Researcher: How does a binder cover a greasy patch when charged side chains crowd its edges? That is the problem at this mostly helical site on the lysozyme inhibitor LprI-like N-terminal domain-containing protein from Rhodobacterales.

The target sequence is: MRWLALFGLLPIPALADAALECSLDLGTQVEIADCVAGVEERAQRAMELELGFAREAAGELDDTTGRAVALPALETAQAAWESYRDTQCAFVGATYGGGSGAGIAERSCRIGLTRARMGELAQHLR

The starting 64-residue minibinder is: NAAQREVLSKLLIGLANANPQTPEEVFELADKLKAELAESAPEAGMTQEEFDRESDKVIEIFLQ

Here is the predicted structure of the unmutated complex.
């Protein structure tokens, strides 16, 4: 029972966000920013692929049911999520009041939301 | 097909949830995840060759 529950929770998401993990091994803000930017680029590409899988599943469902509903709903939901991600993470960056690390914090926010969104999309691949 | 999407999604999520700092770390993670998921490929109706091909496409795009 307990090891099955642990199995169902693996892989555990990174316990620290990307900014924290990048800062552990790197000494400069430029190095940390480059590290976080790379993680974000890869996370964004991954989410686009995951979204492609979700689109295929939604399109197949609509073809099977003859109701063009799931794919348009997915596109509308995704657009709203992207707007939320952009505005929420801009707010997170703004909480730094123009201080150093604002850009890194904004990117780390976007990474976290993107990973969470992939997990949501993964629920709808059948 | 749906089962193939689920296997490839697990690979993709595993890659995206890591914070590798170098291309070598990404390739090492990708190899590890492919090995772990290879046991699931027959259940999804994929041959080893199909699994390697499809997973390598995902990895290539992820690393662009």
């Amino acid at each position: 029972m307990r090891w099955l529950a642990l199995f169902g929770l693996l892989p555990i998401p990174a316990l620290a966000d990307a900014a924290l993990e990048c800062s552990l091994d790197l000494g400069t803000q430029v190095e940390i920013a480059d590290c976080v930017a790379g993680v974000e680029e890869r996370a964004q590409r991954a989410m686009e692929l995951e979204l492609g899988f979700a689109r295929e599943a939604a399109g197949e469902l609509d073809d099977t049911t003859g109701r063009a509903v799931a794919l348009p709903a997915l596109e509308t939901a995704q657009a709203a999520w992207e707007s939320y991600r952009d505005t929420q993470c801009a707010f997170v960056g703004a909480t730094y009041g123009g201080g150093s690390g604002a850009g890194i914090a904004e990117r780390s926010c976007r990474i976290g939301l993107t990973r969470a969104r992939m997990g949501e999309l993964a629920q709808h691949l059948r | 097909n749906a089962a193939q999407r689920e296997v490839l999604s697990k690979l993709l999520i595993g890659l995206a949830n890591a914070n590798p700092q170098t291309p070598e770390e990404v390739f090492e993670l990708a190899d590890k995840l492919k090995a772990e998921l290879a046991e699931s490929a027959p259940e999804a109706g994929m041959t080893q060759e199909e699994f390697d091909r499809e997973s390598d496409k995902v990895i290539e795009i992820f690393l662009q």

Modeller: It has to bury the target's Leu49, Phe53 and Met118 while accommodating nearby arginines and glutamates. Every structure and binding effect here comes from computational prediction, not measurement.

Researcher: What does Gln21 to Leu do, in the loop after the binder's first helix?

Modeller: That candidate is predicted to bind better and becomes the working design. Glutamine rests against target Cys35, whereas leucine lightly brushes Glu21, Cys35, Val39 and Arg42. A nonpolar side chain may suit this partly greasy spot, though binder Ile61 also gains contact with target Arg45 and Ala46.

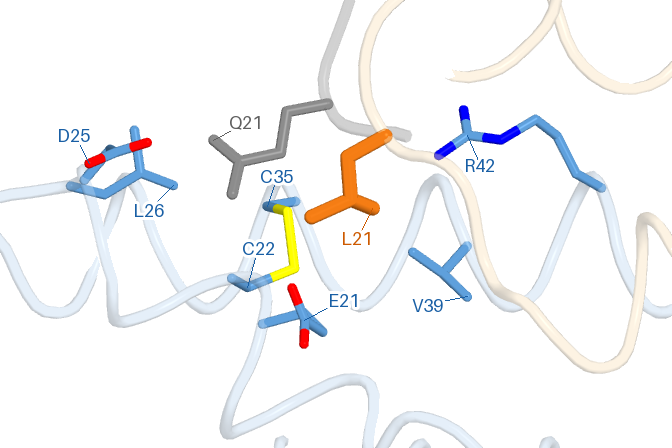
Gln21 to Leu, with the old side chain gray, the new one orange, and target residues including Cys35 and Val39 blue. In every panel, a dashed line is a polar contact in that particular model; the discussion ignores those that don't recur across predictions.

Researcher: And Ala16 to Leu, in the first helix?

Modeller: Predicted binding is about the same, so alanine stays. Both hydrogen-bond through the backbone to target Arg115 and touch Met118. Leucine's added reach to target Ala43 brings no evident benefit.

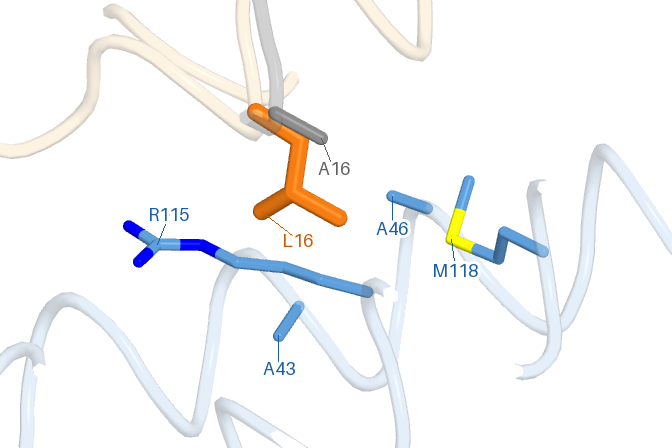
Ala16 to Leu beside target Ala43, Arg115 and Met118.

Researcher: What about Asn1 to Met, Leu29 to Ala and Val58 to Ile together?

Modeller: The combination is predicted to bind better, and all three enter the working design. In the third helix, Ile58 settles against target Leu49, which valine only grazes. Met1 skims target Glu60, while position 29, in the second helix, has no lasting target contact either way. Fuller nonpolar packing could explain the gain, but no replacement is isolated.

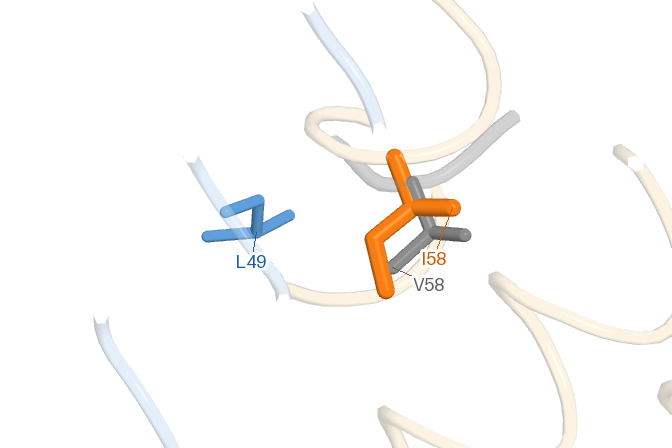
Val58 to Ile beside target Leu49.

Researcher: How do Leu12 to Phe, Ala16 to Leu and Pro20 to Val fare?

Modeller: This candidate is predicted to bind far worse. Leu12, in the first helix, nestles among target Ala46, Leu49, Glu50 and Met118; phenylalanine trades Ala46 for Phe53. Binder Asn19 also loses its hydrogen bonds to target Glu21 and Arg115, although Val20 gains a backbone bond to target Arg42. Either the ring or the altered loop could be responsible.

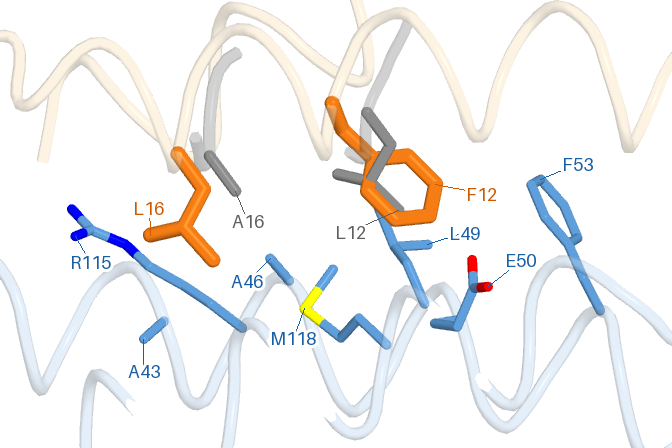
Leu12 to Phe and Ala16 to Leu near target Ala46, Phe53 and Met118.

Researcher: Glu6 to Gln, in the first helix?

Modeller: There is no appreciable change in predicted binding. Glutamate only skims target Leu125 and Arg126, and glutamine's closer contact with Leu125 seems to add little.

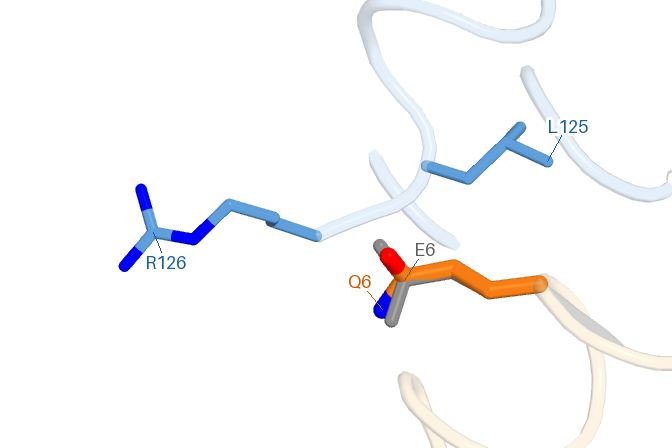
Glu6 to Gln beside target Leu125 and Arg126.

Researcher: Take Ala2 to Phe, Leu8 to Trp and Phe62 to Ile.

Modeller: Worse binding is predicted. Positions 2 and 8 keep their respective target partners, Arg126 and Phe53. In the third helix, Ile62 engages target Arg42, Arg45, Ala46 and Leu49 where phenylalanine makes only glancing contact, but binder Leu12 loses target Met118. This candidate alone cannot separate the causes.

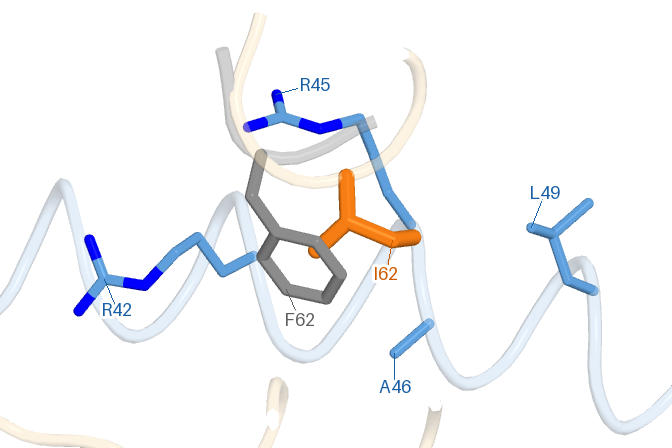
Phe62 to Ile near target Arg45 and Leu49, with the old binder overlaid on the new pose.

Researcher: What happens with Leu12 to Trp alone?

Modeller: It is predicted to bind far worse. Tryptophan hydrogen-bonds to target Glu50 and reaches Phe53, but gives up Ala46 and Met118. The large, flat ring probably cannot fit where leucine does.

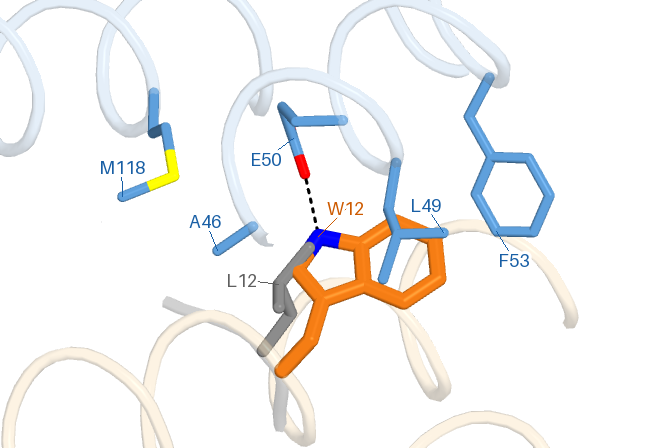
Leu12 to Trp among target Ala46, Glu50, Phe53 and Met118.

Researcher: And Asn19 to Asp, in the loop?

Modeller: Predicted binding holds level. Asparagine hydrogen-bonds to target Glu21 and Arg115. Aspartate forms a salt bridge with that arginine but puts negative charge beside the glutamate, so attraction and repulsion may cancel.

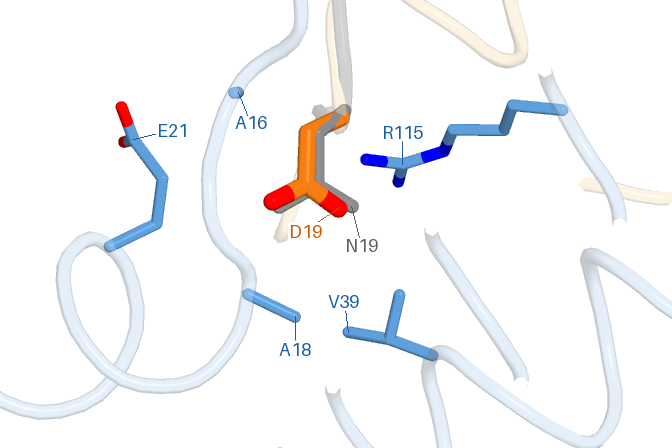
Asn19 to Asp near target Glu21, Val39 and Arg115.

Researcher: Ala2 to Ser, at the start of the first helix?

Modeller: The two are expected to bind about equally. Either small side chain lies against target Arg126, and the hydroxyl finds no new target partner.

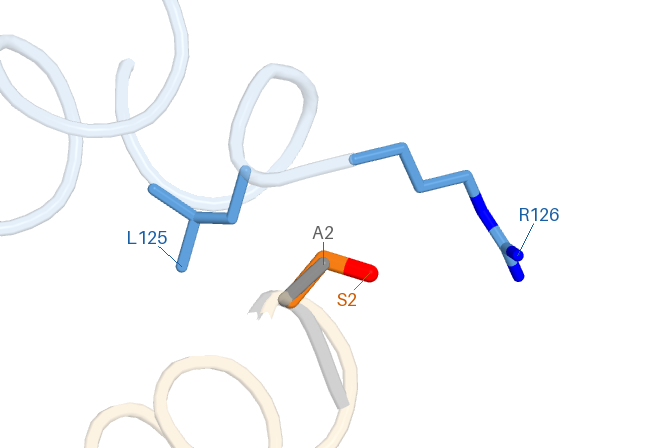
Ala2 to Ser beside target Leu125 and Arg126.

Researcher: What comes of Arg5 to Lys, Glu6 to Lys and Asn17 to Gln, all in that helix?

Modeller: The candidate is predicted to bind worse. Arg5 lies along target Phe53, Ala57 and Leu125, pairs with Glu60 and hydrogen-bonds to the Leu125 backbone. Lys5 keeps target Phe53 and Glu60 and adds a salt bridge to Glu56, but loses that backbone bond. Lys6 stays marginal, and Gln17 loses a faint contact with target Arg115. Arginine's branched tip may matter beyond its charge, though the effects are entangled.

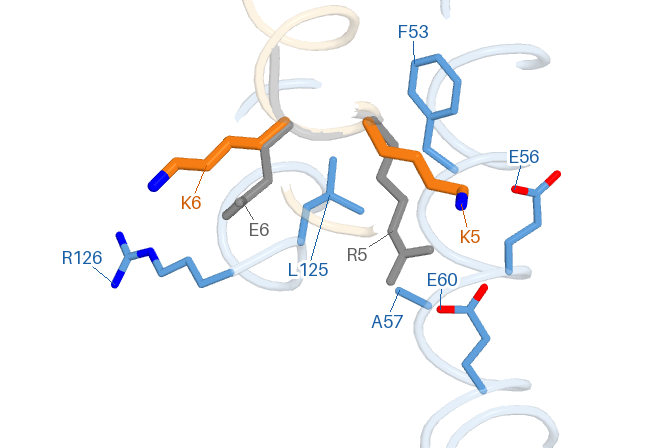
Arg5 to Lys and Glu6 to Lys near target Glu56, Glu60 and Leu125.

Researcher: And Arg5 to Leu, Leu12 to Phe and Leu21 to Asn?

Modeller: Predicted binding is far worse. The binder cannot be placed reliably, so there are no new contacts to interpret. The original residues touch target Phe53, Leu49 and Cys35 respectively, so several parts of the interface change at once.

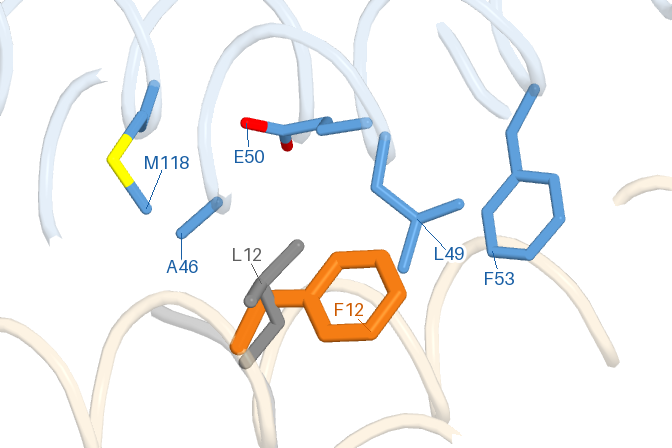
Leu12 to Phe with target Ala46, Leu49 and Met118.

Researcher: Gln64 to Asp, at the binder's tail?

Modeller: It makes little difference to predicted binding. A salt bridge replaces the hydrogen bond to target Arg45, perhaps gaining little because water competes for both charges.

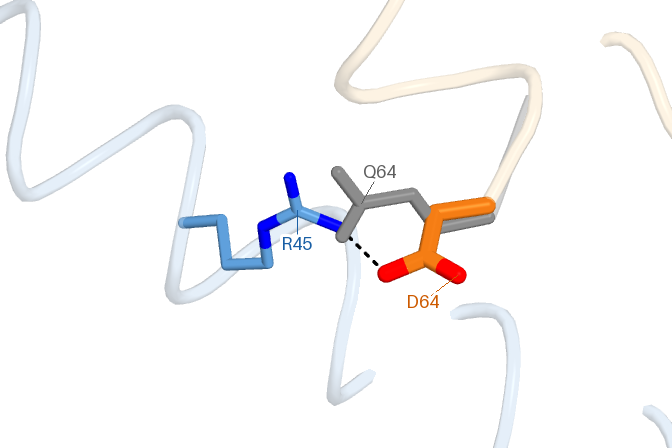
Gln64 to Asp beside target Arg45.

Researcher: How about Ile13 to Arg, in the first helix?

Modeller: That design is predicted to bind far worse. Isoleucine sits against target Glu50 and Met118. Arginine touches target Met118 and Ala122 without pairing with Glu50, so it probably brings an uncompensated charge onto a nonpolar surface.

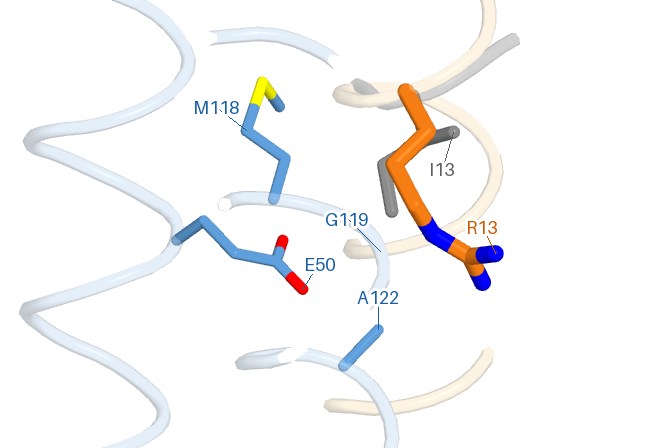
Ile13 to Arg near target Glu50, Met118 and Ala122.

Researcher: What does Phe62 to Ile do by itself?

Modeller: The prediction is for worse binding. Isoleucine again gains local contacts, including a backbone hydrogen bond to target Arg45, while binder Leu12 leaves target Ala46 and Met118 for Phe53. This replacement suffices for a predicted loss, possibly by shifting how the first helix sits.

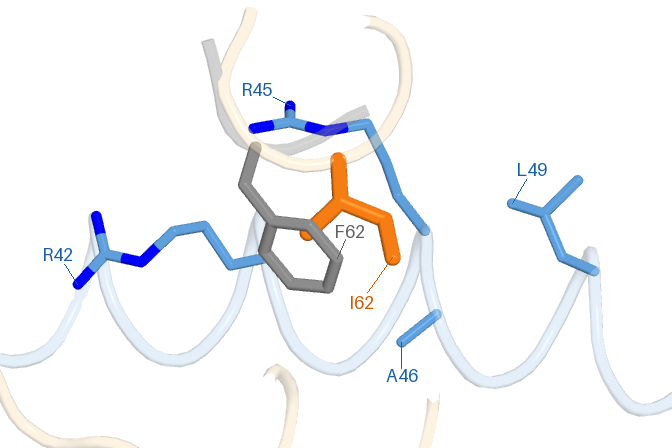
Phe62 to Ile near target Arg42, Arg45 and Ala46, with the old binder superimposed on the new pose.

Researcher: Consider the binder's Ala3 to Pro, Glu50 to Asp and Gln64 to Asn.

Modeller: Modelled binding is essentially unchanged. Binder positions 3 and 50 make no consistent target contact before or after. Asn64 loses the hydrogen bond to target Arg45, suggesting that bond is dispensable.

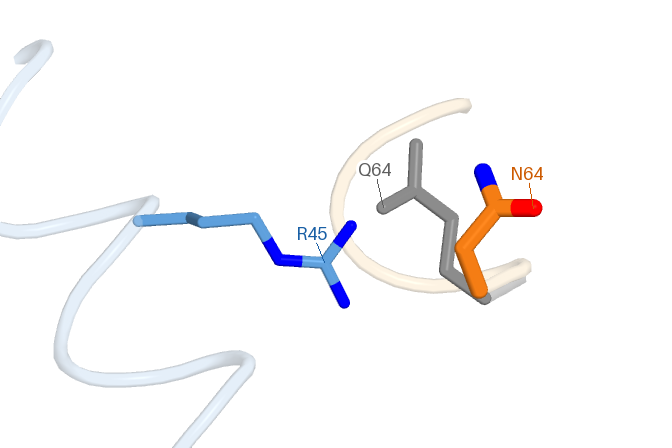
Gln64 to Asn beside target Arg45.

Researcher: Met1 to Asn, Leu12 to Gly and Ala16 to Val?

Modeller: This combination is predicted to bind worse. Gly12 retains only a trace of contact with target Met118, Asn1 loses its brush with target Glu60, and Val16 adds contact with target Arg115 and Met118. The space leucine vacates is a plausible cause, though not an isolated one.

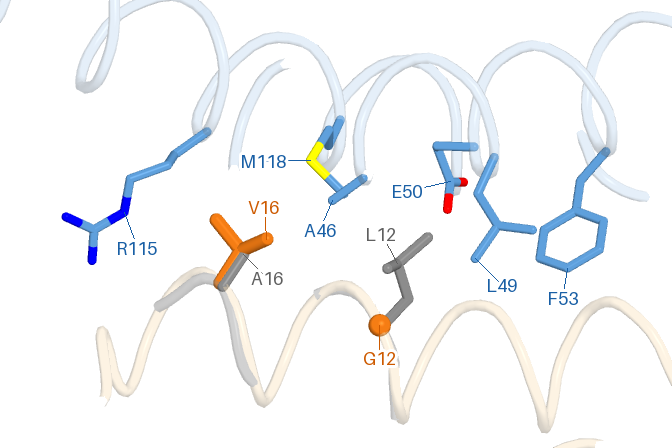
Leu12 to Gly and Ala16 to Val near target Leu49, Arg115 and Met118.

Researcher: What about Glu6 to Met, Ala16 to Glu and Gln64 to Asn?

Modeller: Binding is predicted to stay about level. Met6 leans on target Leu125 and Arg126, and Glu16 forms salt bridges with target Arg42 and Arg115. However, Asn64 loses the bond to target Arg45, and binder Ile58 leaves target Leu49. Gains and losses may offset each other.

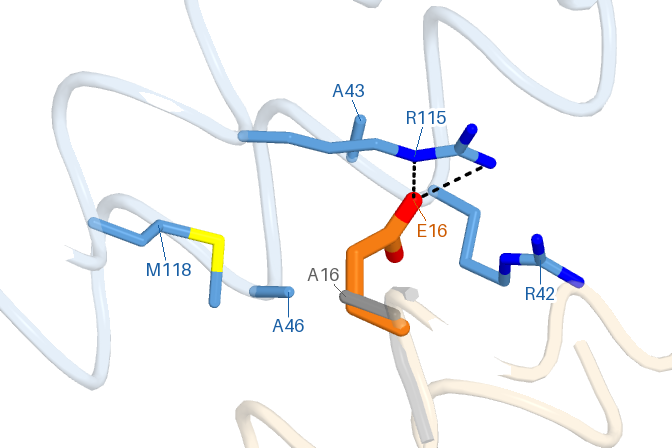
Ala16 to Glu near target Arg42, Arg115 and Met118.

Researcher: Which design comes out best overall?

Modeller: The working design carrying Asn1 to Met, Gln21 to Leu, Leu29 to Ala and Val58 to Ile, with no other replacement kept. It is predicted to bind far better than the start, with a confidently modelled interface.

Its sequence is: MAAQREVLSKLLIGLANANPLTPEEVFEAADKLKAELAESAPEAGMTQEEFDRESDKIIEIFLQ

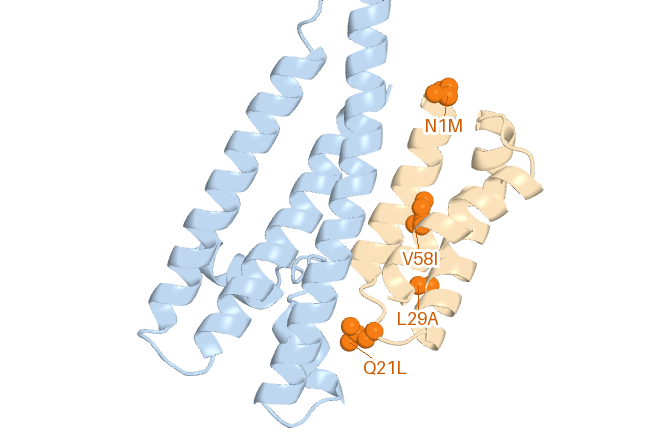
The final complex, with the target pale blue, the binder pale orange and side chains that differ from the start as orange spheres.

Researcher: So what does this target want from a binder?

Modeller: The predictions favor medium-sized aliphatic side chains, Leu12 and Ile13, against the target patch formed by Ala46, Leu49, Glu50 and Met118. They favor leucine at 21 near target Cys35 and phenylalanine over isoleucine at 62. With evidence only from combined replacements, they also support Ile58 against target Leu49 and Arg5 linking target Glu60 and Leu125. Position 19 accepts asparagine or aspartate facing target Arg115, and positions 2, 6, 16 and 64 tolerate some variation without predicted gain.

They argue against aromatic rings and probably glycine at 12, arginine at 13, and extra contacts elsewhere that come at the cost of Leu12's fit.